Designing a minibinder for a MobA-like NTP transferase domain

The surface this binder covers combines greasy patches on the target's C-terminal helices with neighbouring loops that carry both hydrophobic and charged side chains. The target is a MobA-like NTP transferase domain-containing protein from Cyanophyceae. The binder has 65 residues in three helices, and the second and third make most of the contacts. All structures and binding outcomes here are computed predictions, and none has been measured.

Target sequence: MSASKPTVAAIVLAAGASTRMGRPKQLLPYRGRSLLRHIAIEAIASQCYPIIVVLGAYAEQIKPEVNNLDLQVVENQQWAEGIGTSIRAGIAKLTATSQTIQATIVILCDQPLVSSQQLDRLVKAYYSTHSAIVASEYAETLGVPALFSRELFAELMMLDVVTGAKRVIGQHIQEVYPVSFPAGAIDLDTPTDYEQFEKMLNSHVDGLLEKHSNWSCIRKAWD

Starting binder: SRRRRRRARARARGLSPGEKVLLAMSEFLEEVDEVLLEEGVSEAETKEIVDEIEEELAASYLASQ

Predicted complex (target, then binder):
Amino acid sequence: MSASKPTVAAIVLAAGASTRMGRPKQLLPYRGRSLLRHIAIEAIASQCYPIIVVLGAYAEQIKPEVNNLDLQVVENQQWAEGIGTSIRAGIAKLTATSQTIQATIVILCDQPLVSSQQLDRLVKAYYSTHSAIVASEYAETLGVPALFSRELFAELMMLDVVTGAKRVIGQHIQEVYPVSFPAGAIDLDTPTDYEQFEKMLNSHVDGLLEKHSNWSCIRKAWD
Amino acid sequence: SRRRRRRARARARGLSPGEKVLLAMSEFLEEVDEVLLEEGVSEAETKEIVDEIEEELAASYLASQ
């Protein structure tokens, strides 16, 4: 069964120059790792193969976060021109690496809640529908992480330098199969009140944990 | 733990509101991960539980907006 199915790759776009507290955003800590390393490990744990990481700004500082992982790095020397150049660099590396890839997921590194499970949901939907695009749905819109079939690789290679994956999704809206990902609405730029979140967490922790067999020890640690 | 939460608040200075929420979520999930491993839960099962809690917490947070 699995040996005859098309292979789906993943491309993690991490070439941007945004900083937080004077450091590249790719290095922001999340769940005990840098943001980029966390997302790369989730991609590796998914059904996707190969995994391509596109670096650009701060590449020498960031590259150690993904060394020793089963993935490939491409450095995009044109990153400053726009995200379209990073998408092109990822697709070019992918097609040079494998002749049998039928689709790829494009992932941004600024959505820390992207998980191997969400990536696998996209892959499963692709196998079931063979849609040209399988896109994540959140906040009443369609976006990344999103799967693009091989038939769109030539279009992705021709993107204007400022054009991102969301624009391509919109241009093909009649060929998009949506997959729910409410957590995708949470990213580094989501406006919110930290005190409100902390209050929500403290008041809901019992309800969040009751269905897990280990809730009592988790509750103790939080208190 | 209290020490972990105090370090998170110190690090949160200068971050956007969204970054503060993600930091707080990260600190909570790291605590859950540590407790589960100390109780002898396997790394694989721990990851599954923590990922599920992350998804549920995100859903609860978004519903509170």
């Amino acid at each position: 069964m699995s040996a005859s199915k098309p292979t789906v790759a993943a491309i993690v776009l991490a070439a941007g120059a945004s900083t937080r507290m004077g450091r590249p955003k790719q290095l922001l800590p999340y769940r005990g790792r840098s943001l980029l390393r966390h997302i790369a490990i989730e991609a590796i744990a998914s059904q996707c193969y190969p995994i391509i990481v596109v670096l650009g700004a701060y590449a020498e500082q960031i590259k150690p976060e993904v060394n020793n992982l089963d993935l490939q790095v491409v450095e995009n020397q044109q990153w400053a021109e726009g995200i379209g150049t990073s998408i092109r660099a990822g697709i070019a590396k992918l097609t040079a690496t494998s002749q049998t890839i039928q689709a790829t997921i494009v992932i941004l590194c600024d959505q820390p809640l992207v998980s191997s499970q969400q990536l696998d949901r996209l892959v499963k939907a692709y196998y079931s529908t063979h849609s040209a695009i399988v896109a994540s749905e959140y906040a009443e819109t369609l976006g990344v992480p999103a799967l693009f079939s091989r038939e769109l690789f030539a279009e992705l290679m021709m993107l204007d330098v400022v054009t991102g994956a969301k624009r391509v999704i919109g241009q093909h809206i009649q060929e998009v199969y949506p997959v729910s990902f409410p957590a995708g609405a949470i990213d580094l730029d989501t406006p919110t009140d930290y005190e409100q979140f902390e209050k929500m967490l403290n008041s809901h922790v019992d309800g969040l944990l009751e269905k897990h067999s280990n809730w009592s020890c988790i509750r103790k640690a939080w208190d | 733990s209290r020490r972990r939460r105090r370090r998170a608040r110190a690090r949160a200075r200068g971050l956007s509101p969204g970054e503060k929420v993600l930091l707080a979520m990260s600190e909570f999930l790291e605590e859950v991960d540590e407790v589960l491993l100390e109780e002898g839960v396997s790394e694989a099962e721990t990851k599954e539980i923590v990922d599920e809690i992350e998804e549920e917490l995100a859903a609860s947070y978004l519903a509170s907006q």

Each design mutates the parent sequence, meaning the best binder so far, and replaces it only by scoring above it. Mutations are always in the binder.

What does R9→K + V41→I + E54→I do? R9 and V41 only graze the target, while E54, in helix 3, hydrogen-bonds to target Y30, forms a salt bridge with R31 and rests against L113. The design scores below the parent sequence. I54 keeps only the L113 contact, and losing the polar bonds probably outweighs a new salt bridge from K9 to target E198.

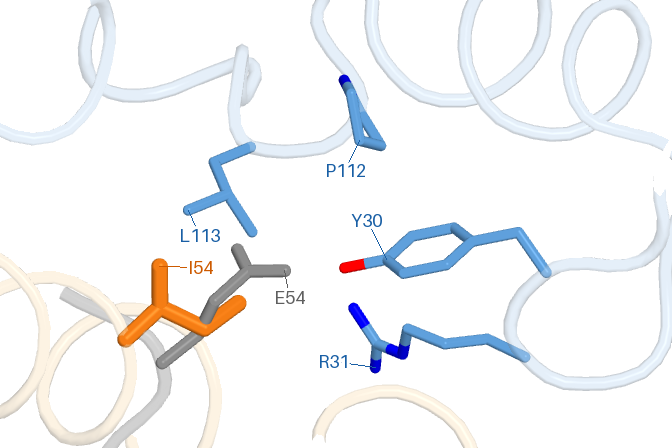
E54→I beside target Y30, R31 and L113, with the old side chain gray, the new one orange and target residues blue. These views use one predicted model apiece and draw its polar contacts as dashes; the text counts only contacts that most of the models share.

How does E31→R + Y61→E + L62→K compare? E31, in helix 2, touches target A221. In helix 3, Y61 hydrogen-bonds to target T192 and covers F197 and M200, while L62 lies on P182, A185 and I186. These mutations are predicted to impair binding. R31 of the binder reaches target W222, but E61 loses the hydrogen bond and M200, and K62 leaves its patch. Putting charges on this greasy surface is the likely cost.

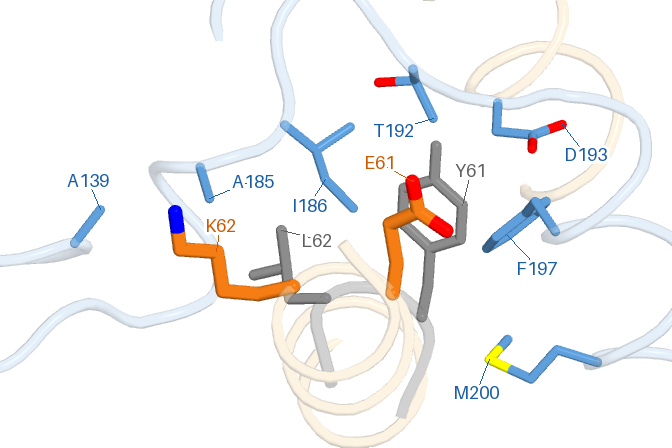
Y61→E and L62→K near target A185, I186, T192, F197 and M200.

What follows from R11→H + E30→D + E54→Y? R11 brushes target M21, E30 meets target R31 and the backbone of G32, and E54 bonds to target Y30 and R31. This design is far less likely to bind, by the model. No reliable bound arrangement emerges, so contacts cannot explain the result, though a bulky, uncharged tyrosine could not replace the salt bridge.

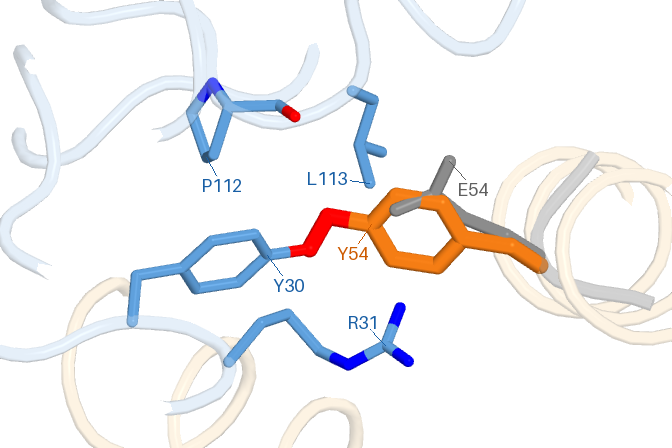
E54→Y with target Y30, R31, P112 and L113.

Is R11→I + A58→L expected to help or hurt? R11 is peripheral, and A58, in helix 3, sits just within reach of target L113, A183 and I186. The pair is expected to hurt. L58 does press against L113 and I186, but contacts with target H212, N214 and A221 disappear, suggesting that the extra bulk nudges the helices out of place.

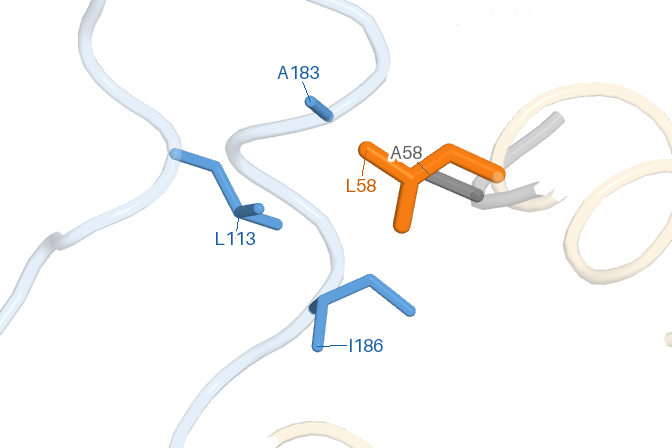
A58→L with target L113, A183 and I186.

Where does M25→Y + E56→D + Y61→L stand? M25, in helix 2, spans target L113 and F197, E56 pairs with target K211, and Y61 holds target T192, F197 and M200. It scores far below the parent sequence. Y25 gives up L113, the shorter D56 trades its salt bridge for a contact with H204, and L61 loses T192 and F197. Leucine is hydrophobic too, so the length and hydroxyl of Y61 may matter, though all three mutations could contribute.

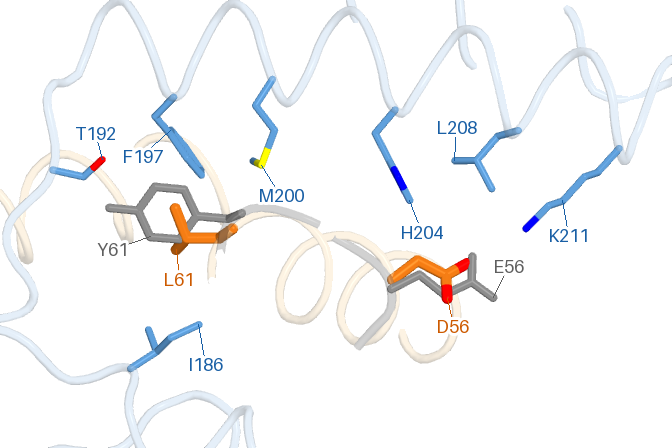
Y61→L and E56→D near target I186, T192, F197, M200, H204 and K211.

What happens with E30→A + E54→Q? Both glutamates engage target R31, with E30 also bonding to the G32 backbone and E54 to target Y30. The design is inferior by the score. A30 makes no lasting contact, while Q54 hydrogen-bonds to both Y30 and R31 but cannot form a salt bridge. This hints that the charge at 54 matters, although the loss at 30 may also count.

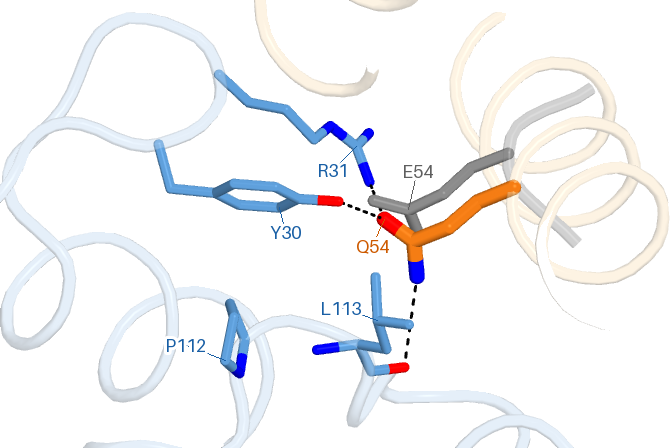
E54→Q with target Y30, R31, P112 and L113.

How does L29→V + E39→V fare? Along helix 2, L29 leans on target R31 and E39 on target C217. The design is less likely to bind, by the model. Both valines keep those partners, so the local contacts explain little. Valine's branched side chain suits helices poorly, which might account for contacts lost elsewhere, from R5 to target W222 and E31 to target A221.

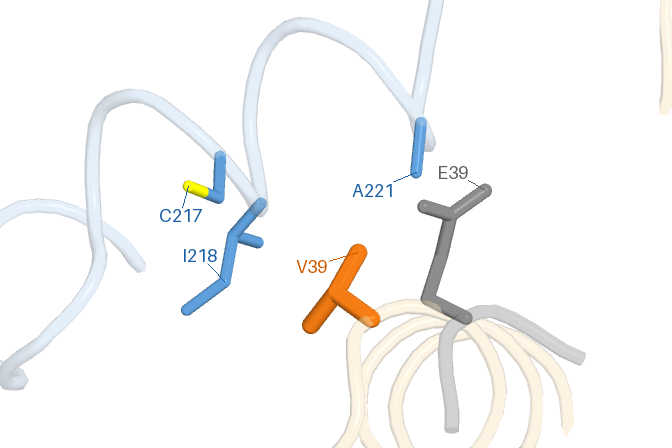
E39→V with target C217, I218 and A221.

What is the effect of R5→K + F28→Y + L57→F? R5, in helix 1, holds target W222. F28 lies against target L201, V205 and W222, and L57 against F197, M200, L201 and L208. The mutations are predicted to impair binding. K5 lets go, Y28 exchanges L201 for L208, and F57 touches only L201 and H204. An added hydroxyl and a rigid ring may fit this hydrophobic surface less well.

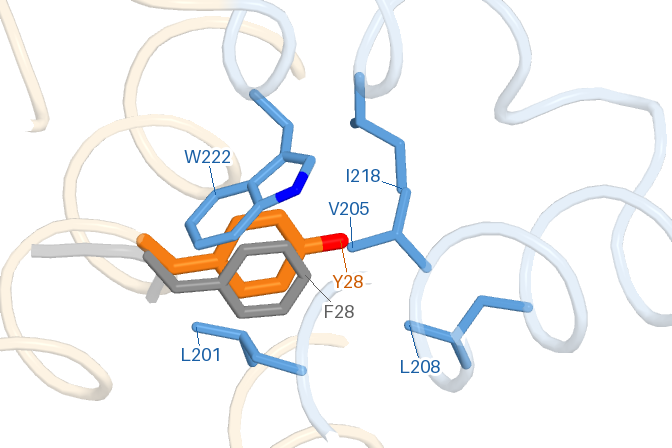
F28→Y with target L201, V205, L208 and W222.

What about E31→I + E54→K? E31 touches target A221, and E54 bonds to target Y30 and R31. This design is far inferior by the score. I31 adds a contact with target W222, but K54 retains only L113. Lysine puts a positive charge near the target's arginine, so repulsion probably compounds the lost bonds.

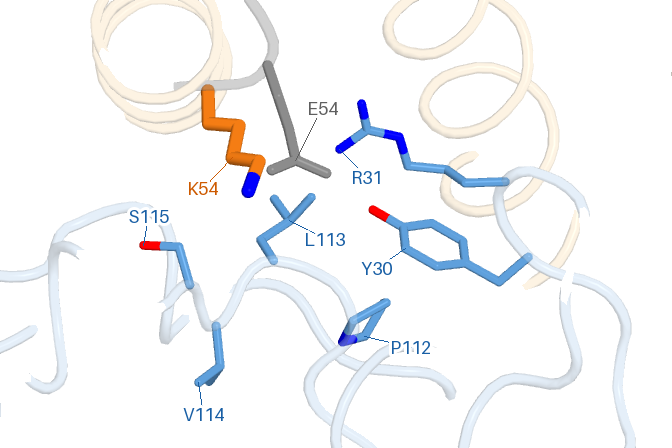
E54→K with target Y30, R31, P112 and L113.

How does A24→L + E55→Q compare? A24, in helix 2, faces target Y194 and F197, while E55, in helix 3, forms a salt bridge with target R121. The design scores above the parent sequence and takes its place, carrying both mutations forward. L24 keeps the aromatic partners and extends to target E198, L201 and W222, whereas Q55 loses the salt bridge. Leucine filling space that alanine left empty is the likeliest reason, though neither mutation is tested alone.

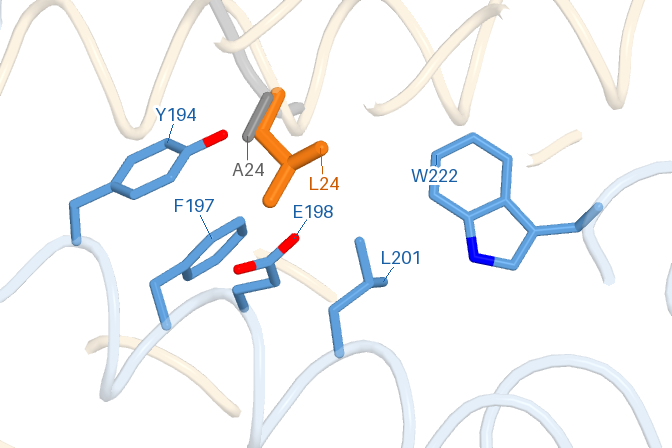
A24→L with target Y194, F197, E198, L201 and W222.

What does R13→E + E19→L + K20→A do? R13, in a loop, grazes target M21. Early in helix 2, E19 pairs with target R20 and touches L188 but lies near the like-charged D189, and K20 rests on target Y194. The score is about level, so the parent sequence stays. L19 lies against target R20, M21 and L28, and A20 still reaches Y194. New packing and relief of repulsion may offset the lost salt bridge.

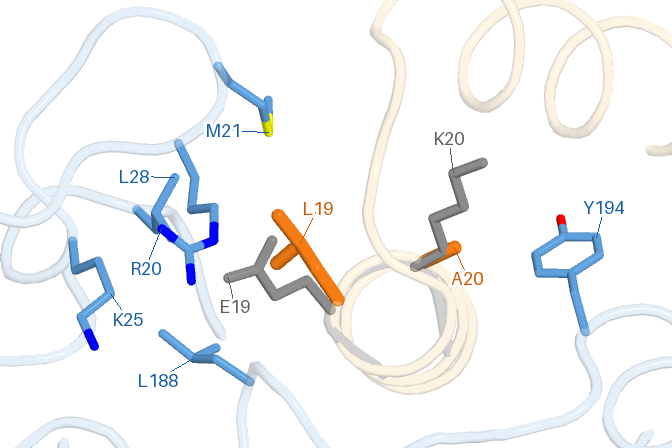
E19→L and K20→A near target R20, M21, L28, L188 and Y194.

Is S16→F + V35→N expected to help or hurt? S16, in the loop before helix 2, hydrogen-bonds to the backbone of target L188, and V35, within that helix, touches target C217 and I218. The pair is expected to hurt. F16 gives up the bond and meets only target R20, while N35 bonds to the C217 backbone and swaps I218 for K220. In this arrangement, the ring seems to gain too little to repay the losses.

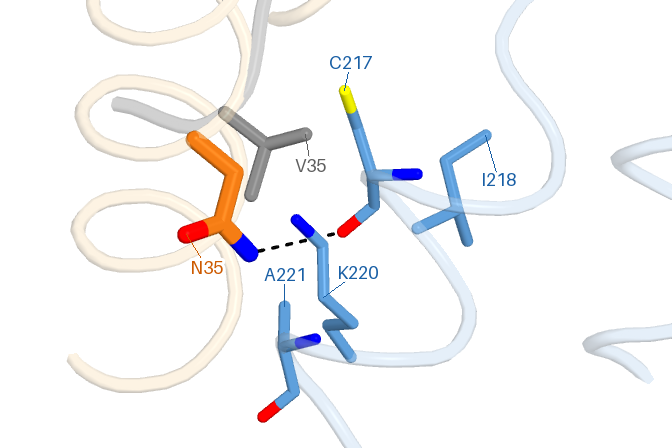
V35→N with target C217, I218, K220 and A221.

What follows from G18→Y + E30→R + K47→R? G18, at the start of helix 2, sits close to target D187, L188 and T190. E30 meets target R31, and K47 pairs with target E42. The mutations are predicted to impair binding severely. R47 keeps its salt bridge, but Y18 pushes against target I186, D187 and L188, and binder S16 and E19 lose hold of L188. Crowding is a plausible cause, as is placing a new arginine beside target R31.

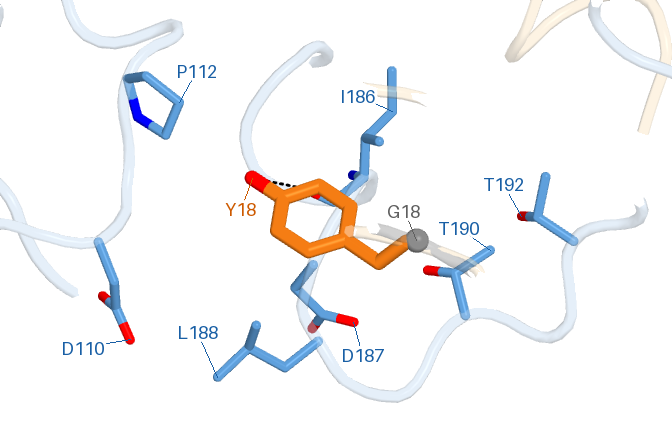
G18→Y with target I186, D187, L188 and T190.

Where does E19→Q + K20→G + E56→P stand? E19 pairs with target R20, K20 rests on target Y194, and E56 pairs with target K211. It scores below the parent sequence. Both salt bridges and the Y194 contact go, while P56 makes a backbone hydrogen bond to target H204. Since leucine and alanine are tolerated together at 19 and 20, the tendency of glycine and proline to destabilize helices may be responsible.

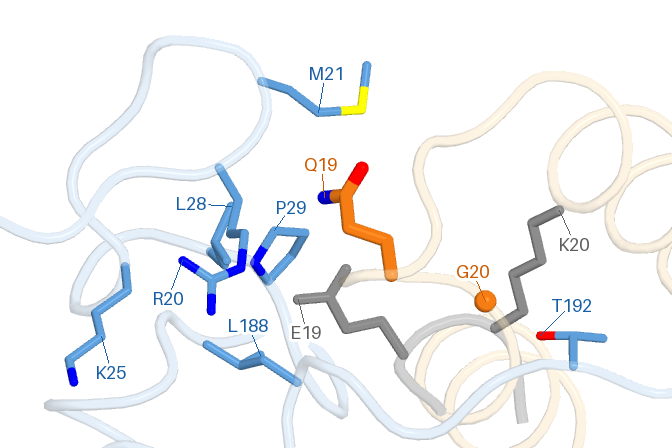
E19→Q and K20→G near target R20, M21, L28, L188 and T192.

How does L24→F + E30→Q + V35→N fare? L24 nestles among target Y194, F197, E198, L201 and W222, E30 meets target R31 and G32, and V35 touches target C217 and I218. The design is inferior by the score. Q30 keeps its contacts and N35 again bonds to the C217 backbone, but F24 loses E198, and binder F28 slips off L201. The ring may be too bulky, although its effect is not isolated.

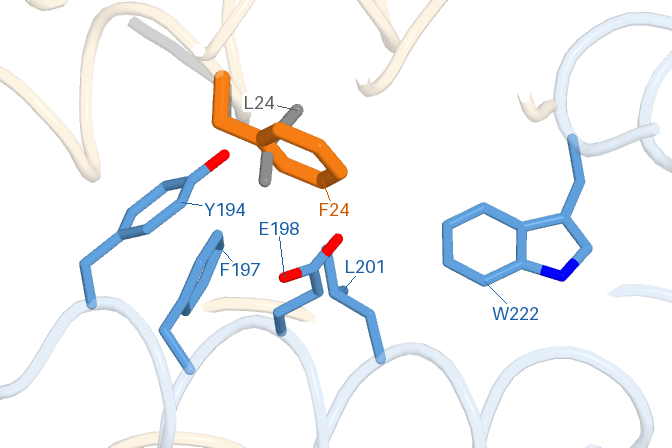
L24→F with target Y194, F197, E198, L201 and W222.

What happens with R2→I + V35→A + L62→E? R2 skims target D223, V35 touches target C217 and I218, and L62 lies on target A185 and I186. Predicted binding is essentially unchanged, and the parent sequence remains. I2 has no lasting partner, A35 keeps I218, and E62 lies along target P182 and A185 while bonding to the A139 backbone. Position 62 evidently can take a charge, perhaps when the side chain finds a polar partner.

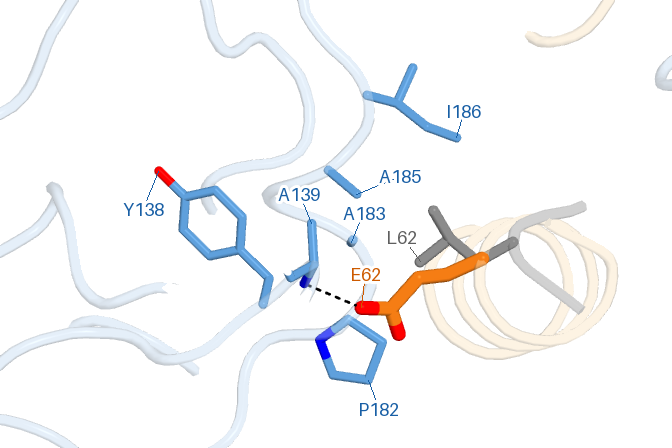
L62→E with target A139, P182, A185 and I186.

What is the effect of L22→F + I49→M + L57→K? L22, in helix 2, sits among target P112, I186, D187 and L188. In helix 3, I49 touches target H212, and L57 covers L201 and L208. The design is far less likely to bind, by the model. The binder shifts, with F22 now at target V205 and K57 bonding to the backbone of L201 and S203, though M49 keeps H212. Added bulk at 22 and charge at 57 probably disrupt the original hydrophobic fit.

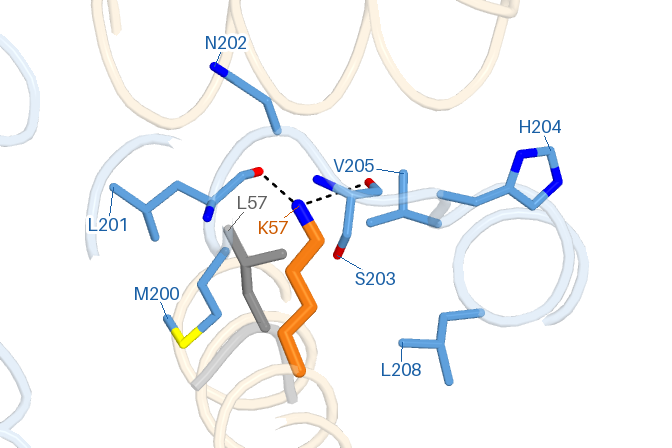
L57→K with target M200, L201, S203, V205 and L208.

What about R11→E + S16→F + V35→N? R11, in helix 1, has no lasting target contact, S16 bonds to the backbone of target L188, and V35 touches target C217 and I218. The design scores above the parent sequence, and all three mutations are kept. F16 now nestles among target S18, T19, R20, K25, L28 and L188, and N35 bonds to the C217 backbone. Only R11→E separates this from the lower-scoring S16→F + V35→N design, yet E11 makes no steady contact. Its effect appears indirect, perhaps through helping the nearby loop seat F16.

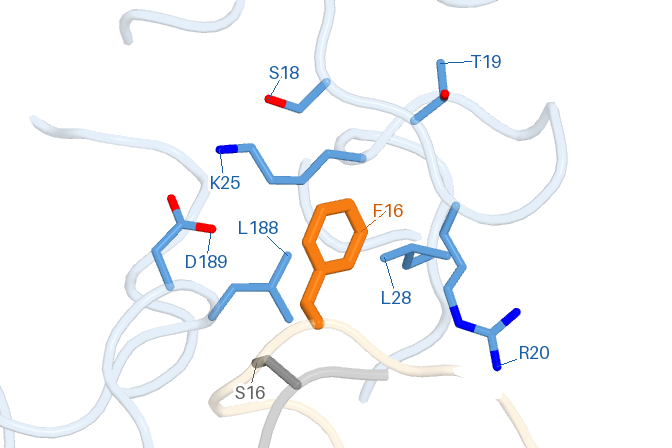
S16→F with target S18, T19, R20, K25, L28 and L188.

This design is the best overall. It carries R11→E + S16→F + A24→L + V35→N + E55→Q and scores far above the starting binder, with a confidently predicted interface.

Final binder: SRRRRRRARAEARGLFPGEKVLLLMSEFLEEVDENLLEEGVSEAETKEIVDEIEQELAASYLASQ

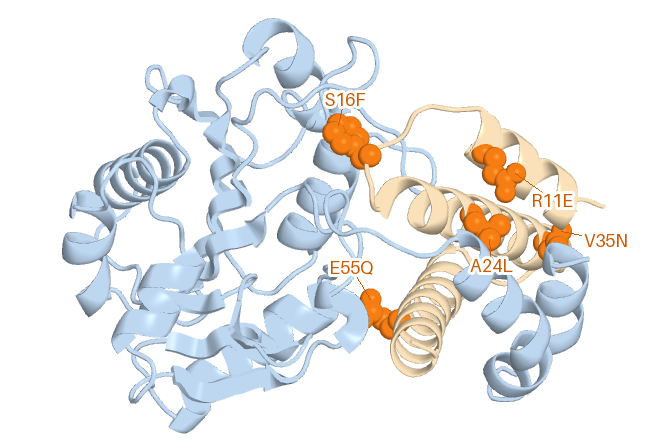
The final complex, with the target pale blue, the binder pale orange and side chains that differ from the start as orange spheres.

For this target, the predictions favor hydrophobic side chains of well-matched size: binder L22 against target P112, I186 and L188, L24 and M25 around target F197, F28 against target W222, L57 on target L201 and L208, and Y61 across target I186, T192 and F197. They also favor glutamate at binder position 54, bonded to target Y30 and R31, since every design replacing it scores lower. F16 in the target's loop near R20 and N35 beside target C217 are favored only in the company of E11. Binder positions 19, 20 and 62 look more forgiving.

The predictions argue against positive charge facing target R31, lysine at binder position 57, extra bulk at 18, 22 or 58, and new glycine or proline inside helices. Because these mutations come in groups, most of these preferences remain inferences about the individual positions.